Researcher: The target is a bacterial BRCT domain-containing protein, and the binder is a nanobody, numbered sequentially along its chain.

Target: MTDSVLAFFRQKENQRIIEKLRQAGVRLEEKKTKAKDLPLAGLEFVITGRLDVSPRPEAEVRIKALGGKAGSDVTRKTNYLVVGTDPGSKLARAQSLGTTILSEEEFLKMLKEAEGKSK

Starting design: QVQLQQSGGGLVQAGGSLRLSCAASGRTSDIYTLGWFRQAPGKEREFVGGIDLRTGFETYADSVRGRFTISRDDAKATVYLQMNSLKPEDTAVYYCATDTYPYFSSKEEYFDIWGQGTQVTVSS

How does the starting design sit?

Modeller: All structures and outcomes here come from prediction, with nothing measured in an assay. The nanobody binds through two loops. In CDR2, Asp52 and Thr55 hydrogen-bond to the target's Tyr80, Arg54 rests on Leu43, and Phe57 covers a largely hydrophobic patch running from Tyr80 to Met110. CDR3, from Pro102 to Lys107, lies along the target's Arg76 to Tyr80 and Leu97 to Thr100, often hydrogen-bonding through the backbone.

Researcher: Take Y101W with Y103E. The binder's Tyr101 has no lasting contact, while Tyr103 lies against the target's Arg76 and Lys77.

Modeller: The variant underperforms the starting design in silico, with no reliable pose. Glutamate might seem to suit those basic residues, but it offers less surface for their long aliphatic stems. The bulkier tryptophan could also be responsible.

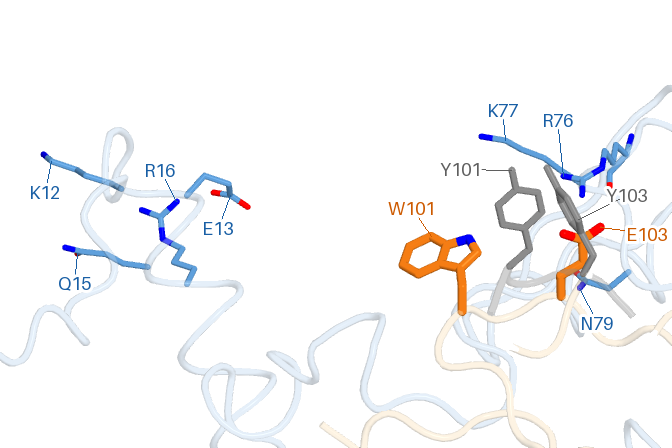
Y103E and Y101W near the target's Arg76, Lys77 and Asn79, with old side chains gray, new ones orange and target residues blue. Throughout, dashed lines are the polar contacts of just the one model drawn; the discussion ignores those that don't recur across predictions.

Researcher: What about Y103D, at that same contact, with D112G? The binder's Asp112 has no steady partner on the target.

Modeller: It is a poorer predicted binder, and its placement is uncertain. Aspartate may be too short and polar to replace the packing, or glycine may loosen the base of CDR3.

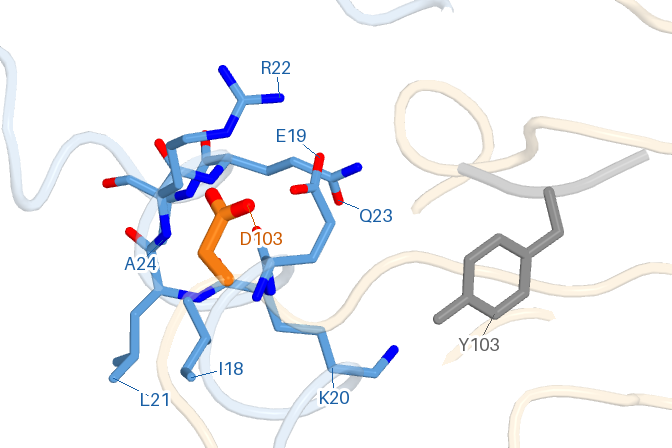
Y103D laid onto the earlier pose, with target residues Ile18 to Ala24.

Researcher: And Y101H with Y110L? The binder's Tyr101 makes no steady contact, and its Tyr110 only grazes the target's Leu97.

Modeller: Together they are predicted to be harmful, leaving no dependable pose. Such sparse contacts don't explain that, though either tyrosine might help shape CDR3. The starting design stays.

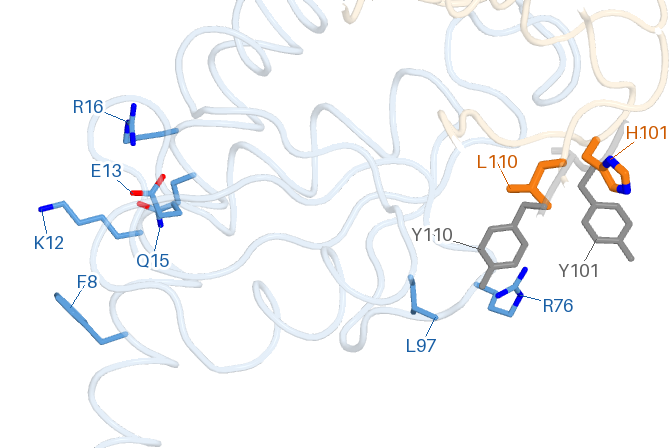
Y110L and Y101H, with target residues including Arg16, Arg76 and Leu97.

Researcher: What do Y32L and T55V do? Tyr32 in CDR1 has no lasting contact. Thr55 hydrogen-bonds to the target's Tyr80 and touches both its ring and Met110.

Modeller: This variant outperforms the start in silico and becomes the best design so far, so both mutations carry forward. Leu32 still makes no steady contact, while Val55 gives up Tyr80 and keeps Met110. Swapping a hydroxyl for a methyl plausibly suits the greasy methionine, but Y32L could contribute indirectly.

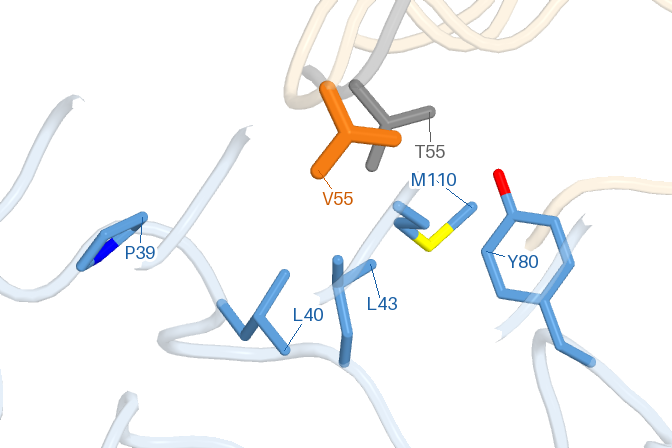
T55V among the target's Leu43, Tyr80 and Met110.

Researcher: On that background, consider T100E with K107L. The binder's Thr100 has no steady partner, and Lys107 lies across the target's Leu97 and Gly98.

Modeller: The pair is predicted to be strongly deleterious, and no pose can be trusted. A new charge within CDR3 or the loss of lysine's reach could each disturb the fit.

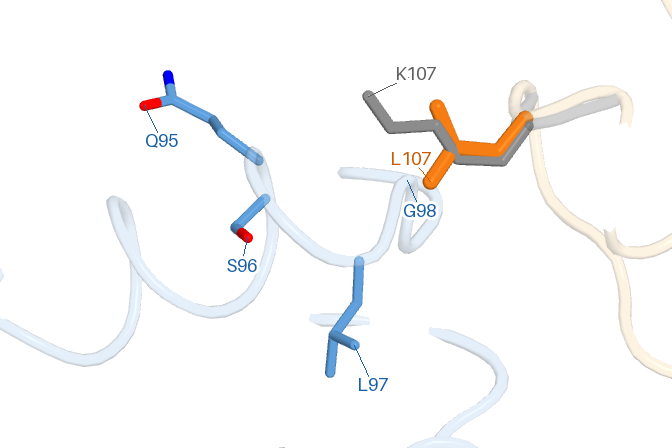
K107L laid onto the earlier pose, beside the target's Leu97 and Gly98.

Researcher: What about D52L with Y103F? Asp52 touches and hydrogen-bonds to the target's Tyr80, and Tyr103 rests on Arg76 and Lys77.

Modeller: That makes a far poorer predicted binder, with no clear docking position. Leucine cannot hydrogen-bond to Tyr80, which looks the likelier cost, although the hydroxyl lost from the binder's Tyr103 may also matter.

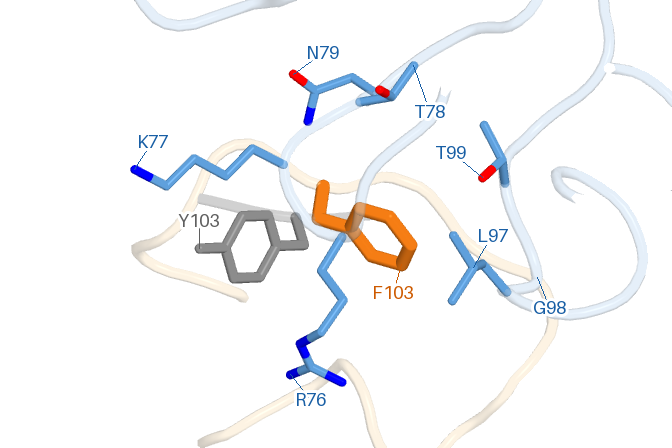
Y103F with the target's Arg76, Lys77 and Asn79.

Researcher: And K107L alone, replacing the lysine against the target's Leu97 and Gly98?

Modeller: It underperforms the best design so far by a wide margin in silico and has no reliable pose. This mutation is therefore enough for a large loss without T100E. Leucine's branched shape may fit badly where lysine lays a slender chain and keeps its charge in water.

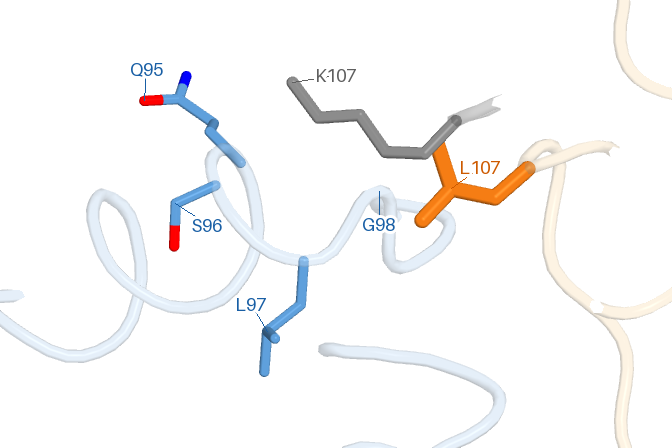
K107L beside target residues Gln95 to Gly98.

Researcher: How about P102F with F104L? The binder's Pro102 makes a backbone hydrogen bond to the target's Asn79. Phe104 sits on the target's Tyr80 and Thr100, also bonding to the latter through its backbone.

Modeller: They are predicted to be deleterious, and the pose becomes uncertain. Phenylalanine may crowd the loop at 102, or leucine may cover Tyr80 less well than a flat ring.

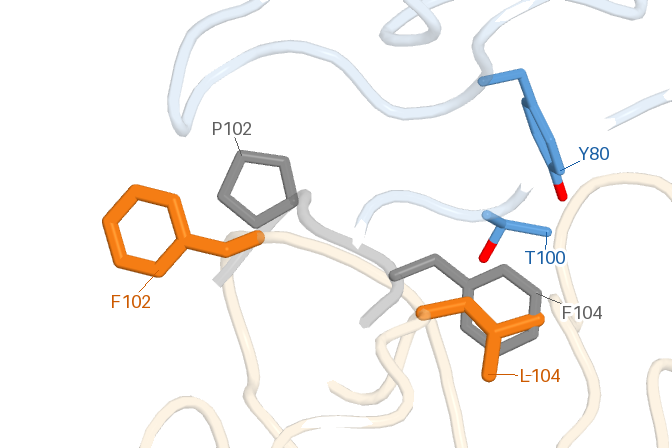
F104L and P102F with the target's Tyr80 and Thr100.

Researcher: What does I31V do? Ile31 is in CDR1, without a steady target contact.

Modeller: It is predicted to be neutral and isn't kept. Valine makes no steady contact either, so trimming a methyl group here probably goes unnoticed at the interface.

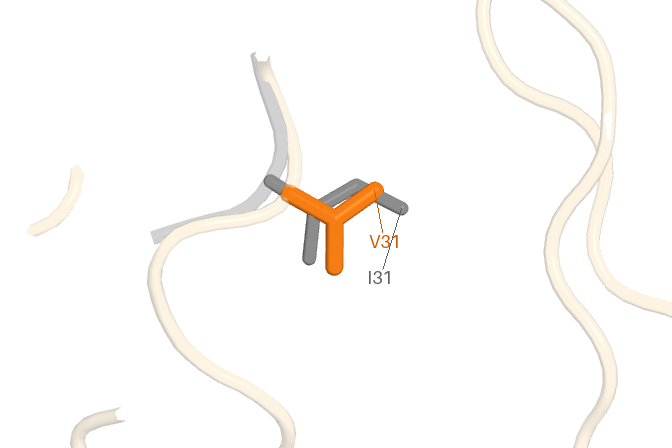
I31V with the old binder laid onto the new pose and no target residue close enough to draw.

Researcher: Consider Y103L with Y110W. Tyr103 lies on the target's Arg76 and Lys77, and the binder's Tyr110 just brushes Arg76 and Leu97.

Modeller: The combination is predicted to be harmless but no improvement, so it isn't carried forward. Leu103 loses the tyrosine's packing and gains a backbone hydrogen bond to the target's Asn79, while Trp110 settles against Arg76. Gains and losses may cancel, but a ring at 103 seems dispensable in this setting.

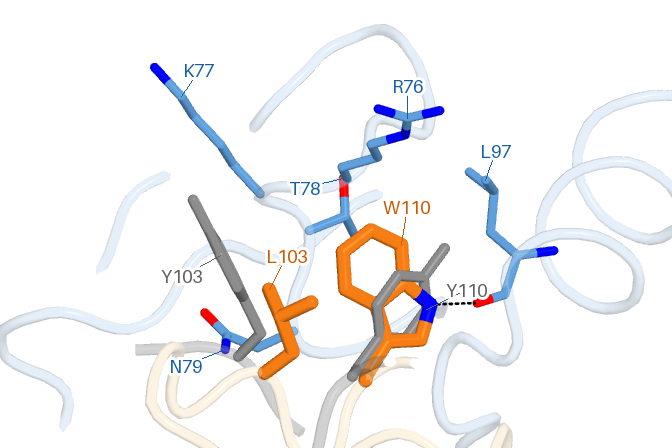
Y103L and Y110W near the target's Arg76, Lys77, Asn79 and Leu97.

Researcher: What about R54I? Arg54 in CDR2 leans on the target's Leu43.

Modeller: Alone, it yields a much poorer predicted binder with no dependable pose. A hydrophobic neighbour doesn't guarantee that isoleucine will suit. Arginine's reach or its guanidinium group may be needed, although the Leu43 contact hardly explains so large an effect.

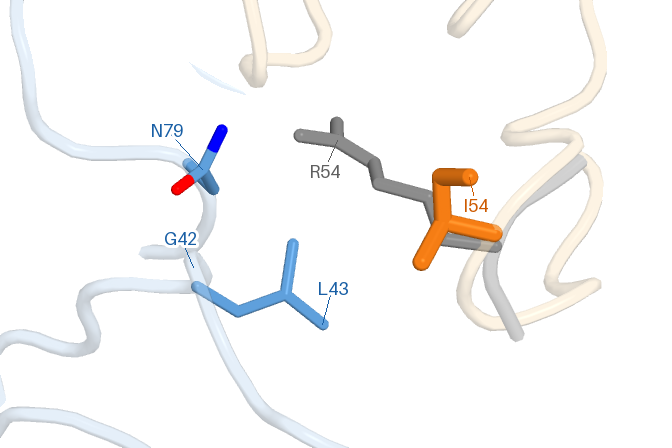
R54I laid onto the earlier pose, near the target's Gly42, Leu43 and Asn79.

Researcher: And F104Y with S106D? Phe104 sits on the target's Tyr80 and Thr100, and the binder's Ser106 pairs backbone to backbone with Gly98.

Modeller: These are predicted to be very harmful, leaving the binder without a settled position. The added hydroxyl may not fit at 104, or aspartate may be repelled by the target's nearby backbone carbonyls.

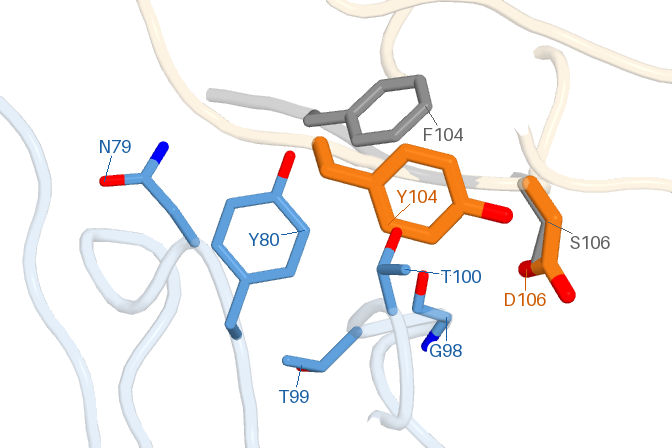
F104Y and S106D laid onto the earlier pose, with the target's Tyr80, Gly98 and Thr100.

Researcher: How does S105F fare with Y110Q? Ser105 now hydrogen-bonds to the backbone of the target's Gly98, and the binder's Tyr110 skims Arg76 and Leu97.

Modeller: The variant underperforms in silico, and its pose is unreliable. Phenylalanine's side chain cannot make that hydrogen bond and is much bulkier, but losing the ring at 110 may share the blame.

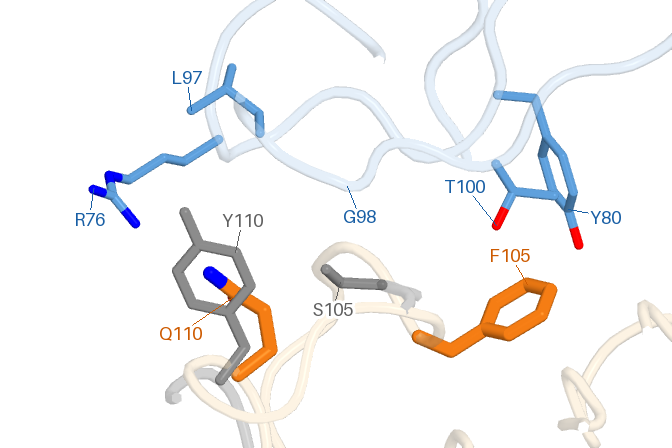
S105F and Y110Q laid onto the earlier pose, near the target's Arg76, Leu97 and Gly98.

Researcher: What about F57K with Y103Q? Phe57 spans the target's Tyr80, Thr100, Leu102, Glu106 and Met110, while Tyr103 rests on Arg76 and Lys77.

Modeller: The result is a far poorer predicted binder that finds no convincing pose. Lysine could in principle pair with Glu106, but it puts a charge on a mostly hydrophobic patch. That is my main suspect, though Y103Q isn't cleared.

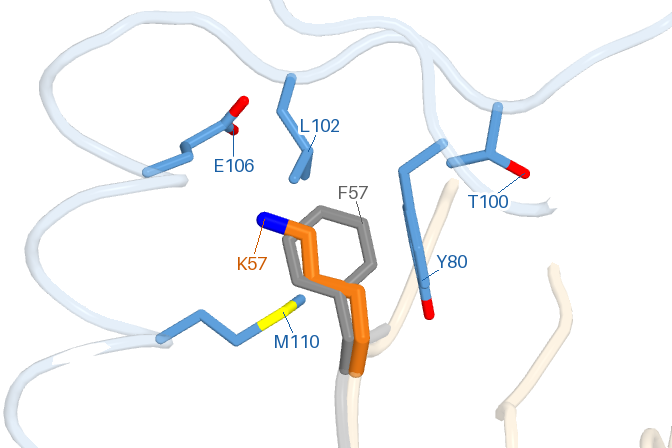
F57K laid onto the earlier pose, with the target's Tyr80, Thr100, Leu102, Glu106 and Met110.

Researcher: And S105N alone, changing the serine that bonds to the backbone of the target's Gly98?

Modeller: It is predicted to be beneficial and joins Y32L and T55V in the best design so far. Asn105 hydrogen-bonds to the backbones of both Leu97 and Gly98 and also nestles against Gly98. Its longer amide probably reaches the exposed carbonyls at this helix end more readily than serine does.

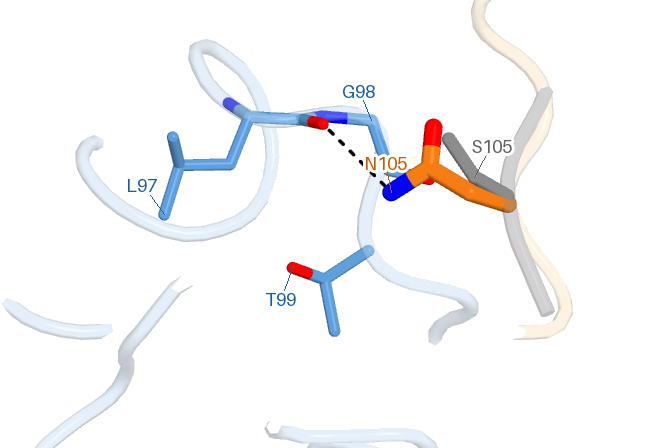
S105N with the old binder laid onto the new pose, beside the target's Leu97, Gly98 and Thr99.

Researcher: From there, take R54K with F57L. Arg54 touches the target's Leu43, and Phe57 covers the patch from Tyr80 to Met110.

Modeller: The variant falls far short in silico, with no trustworthy pose. Keeping the charge at 54 and the hydrophobicity at 57 is not enough. Arginine's particular shape, phenylalanine's broad ring or both may be required.

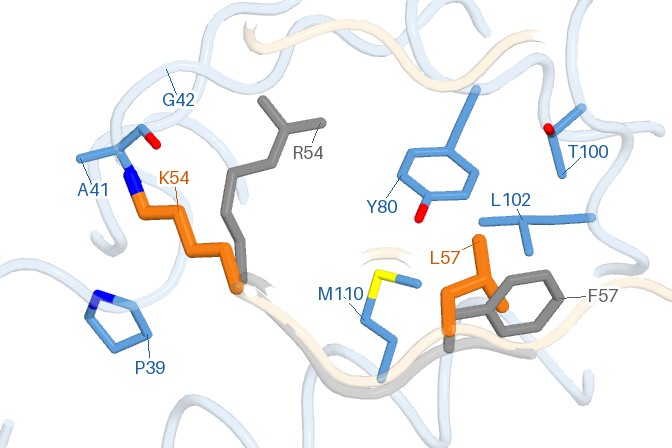
F57L and R54K laid onto the earlier pose, with target residues including Gly42, Tyr80, Leu102 and Met110.

Researcher: What do T59S and Y110F do? Thr59 in CDR2 grazes the target's Thr100, and the binder's Tyr110 now rests on Arg76.

Modeller: They are predicted to be harmful and are dropped. Ser59 has no steady contact, while Phe110 still lies on Arg76. Losing threonine's methyl or tyrosine's hydroxyl could matter, but these small contact changes don't settle it.

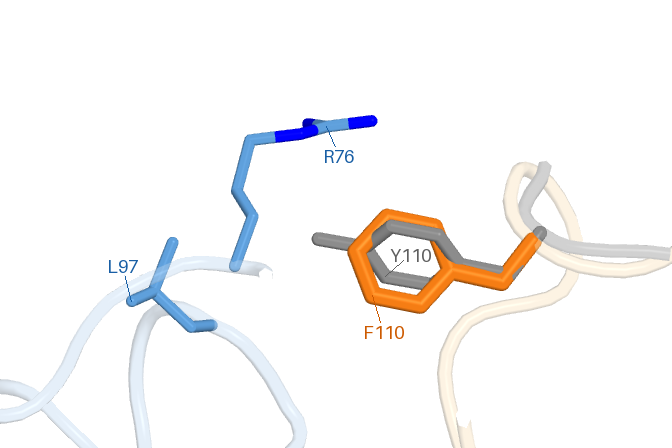
Y110F near the target's Arg76 and Leu97.

Researcher: And P102G with Y103L? The backbone of the binder's Pro102 bonds to the target's Asn79, and Tyr103 lies on Arg76 and Lys77.

Modeller: This is a far better predicted binder, and both mutations are kept. Gly102 retains the bond to Asn79, while Leu103 adds its own backbone bond to Asn79 and rests on Lys77. Neither Leu103 nor the binder's Tyr110 packs against Arg76. Glycine may let the loop settle closer, but Y103L also gained that bond in the neutral variant with Y110W, so the bond alone doesn't explain the gain, and neither mutation can take sole credit.

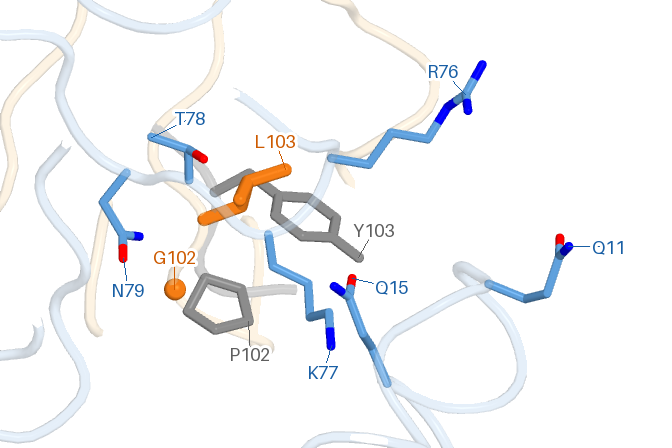
Y103L and P102G with the target's Arg76, Lys77 and Asn79.

Researcher: Which design is best overall?

Modeller: The one carrying Y32L, T55V, P102G, Y103L and S105N. It far outperforms the start in silico, and its predicted interface is confident.

Final design: QVQLQQSGGGLVQAGGSLRLSCAASGRTSDILTLGWFRQAPGKEREFVGGIDLRVGFETYADSVRGRFTISRDDAKATVYLQMNSLKPEDTAVYYCATDTYGLFNSKEEYFDIWGQGTQVTVSS

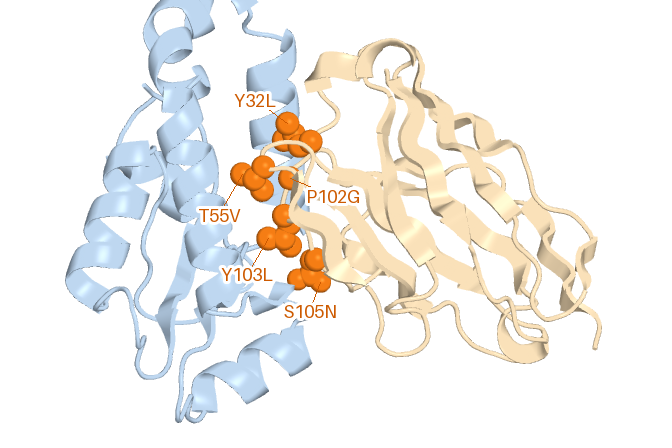
The whole final complex, with the target pale blue, the binder pale orange and side chains that differ from the start as orange spheres.

Researcher: So what does this target want from a binder?

Modeller: The predictions favor hydrophobic cover around the target's Tyr80, Thr100 and Met110, supplied by the binder's Phe57, Phe104 and Val55, with Thr59 alongside. Asp52 provides a hydrogen bond to Tyr80, and Arg54 reaches Leu43. In CDR3 they favor Gly102 and Leu103 together, their backbones bonding to the target's Asn79, then a polar amide at 105, a small Ser106 and a long Lys107 against the target's Leu97 and Gly98.

The clearest things to avoid are isoleucine at binder position 54 and leucine at 107, each predicted to be very harmful alone. With less certainty, because the mutations came in pairs, the predictions disfavor replacing Asp52, Phe57 or Phe104, adding bulk at 102 or 105, and putting acids at 103 or 106, even where a basic target residue seems to invite one.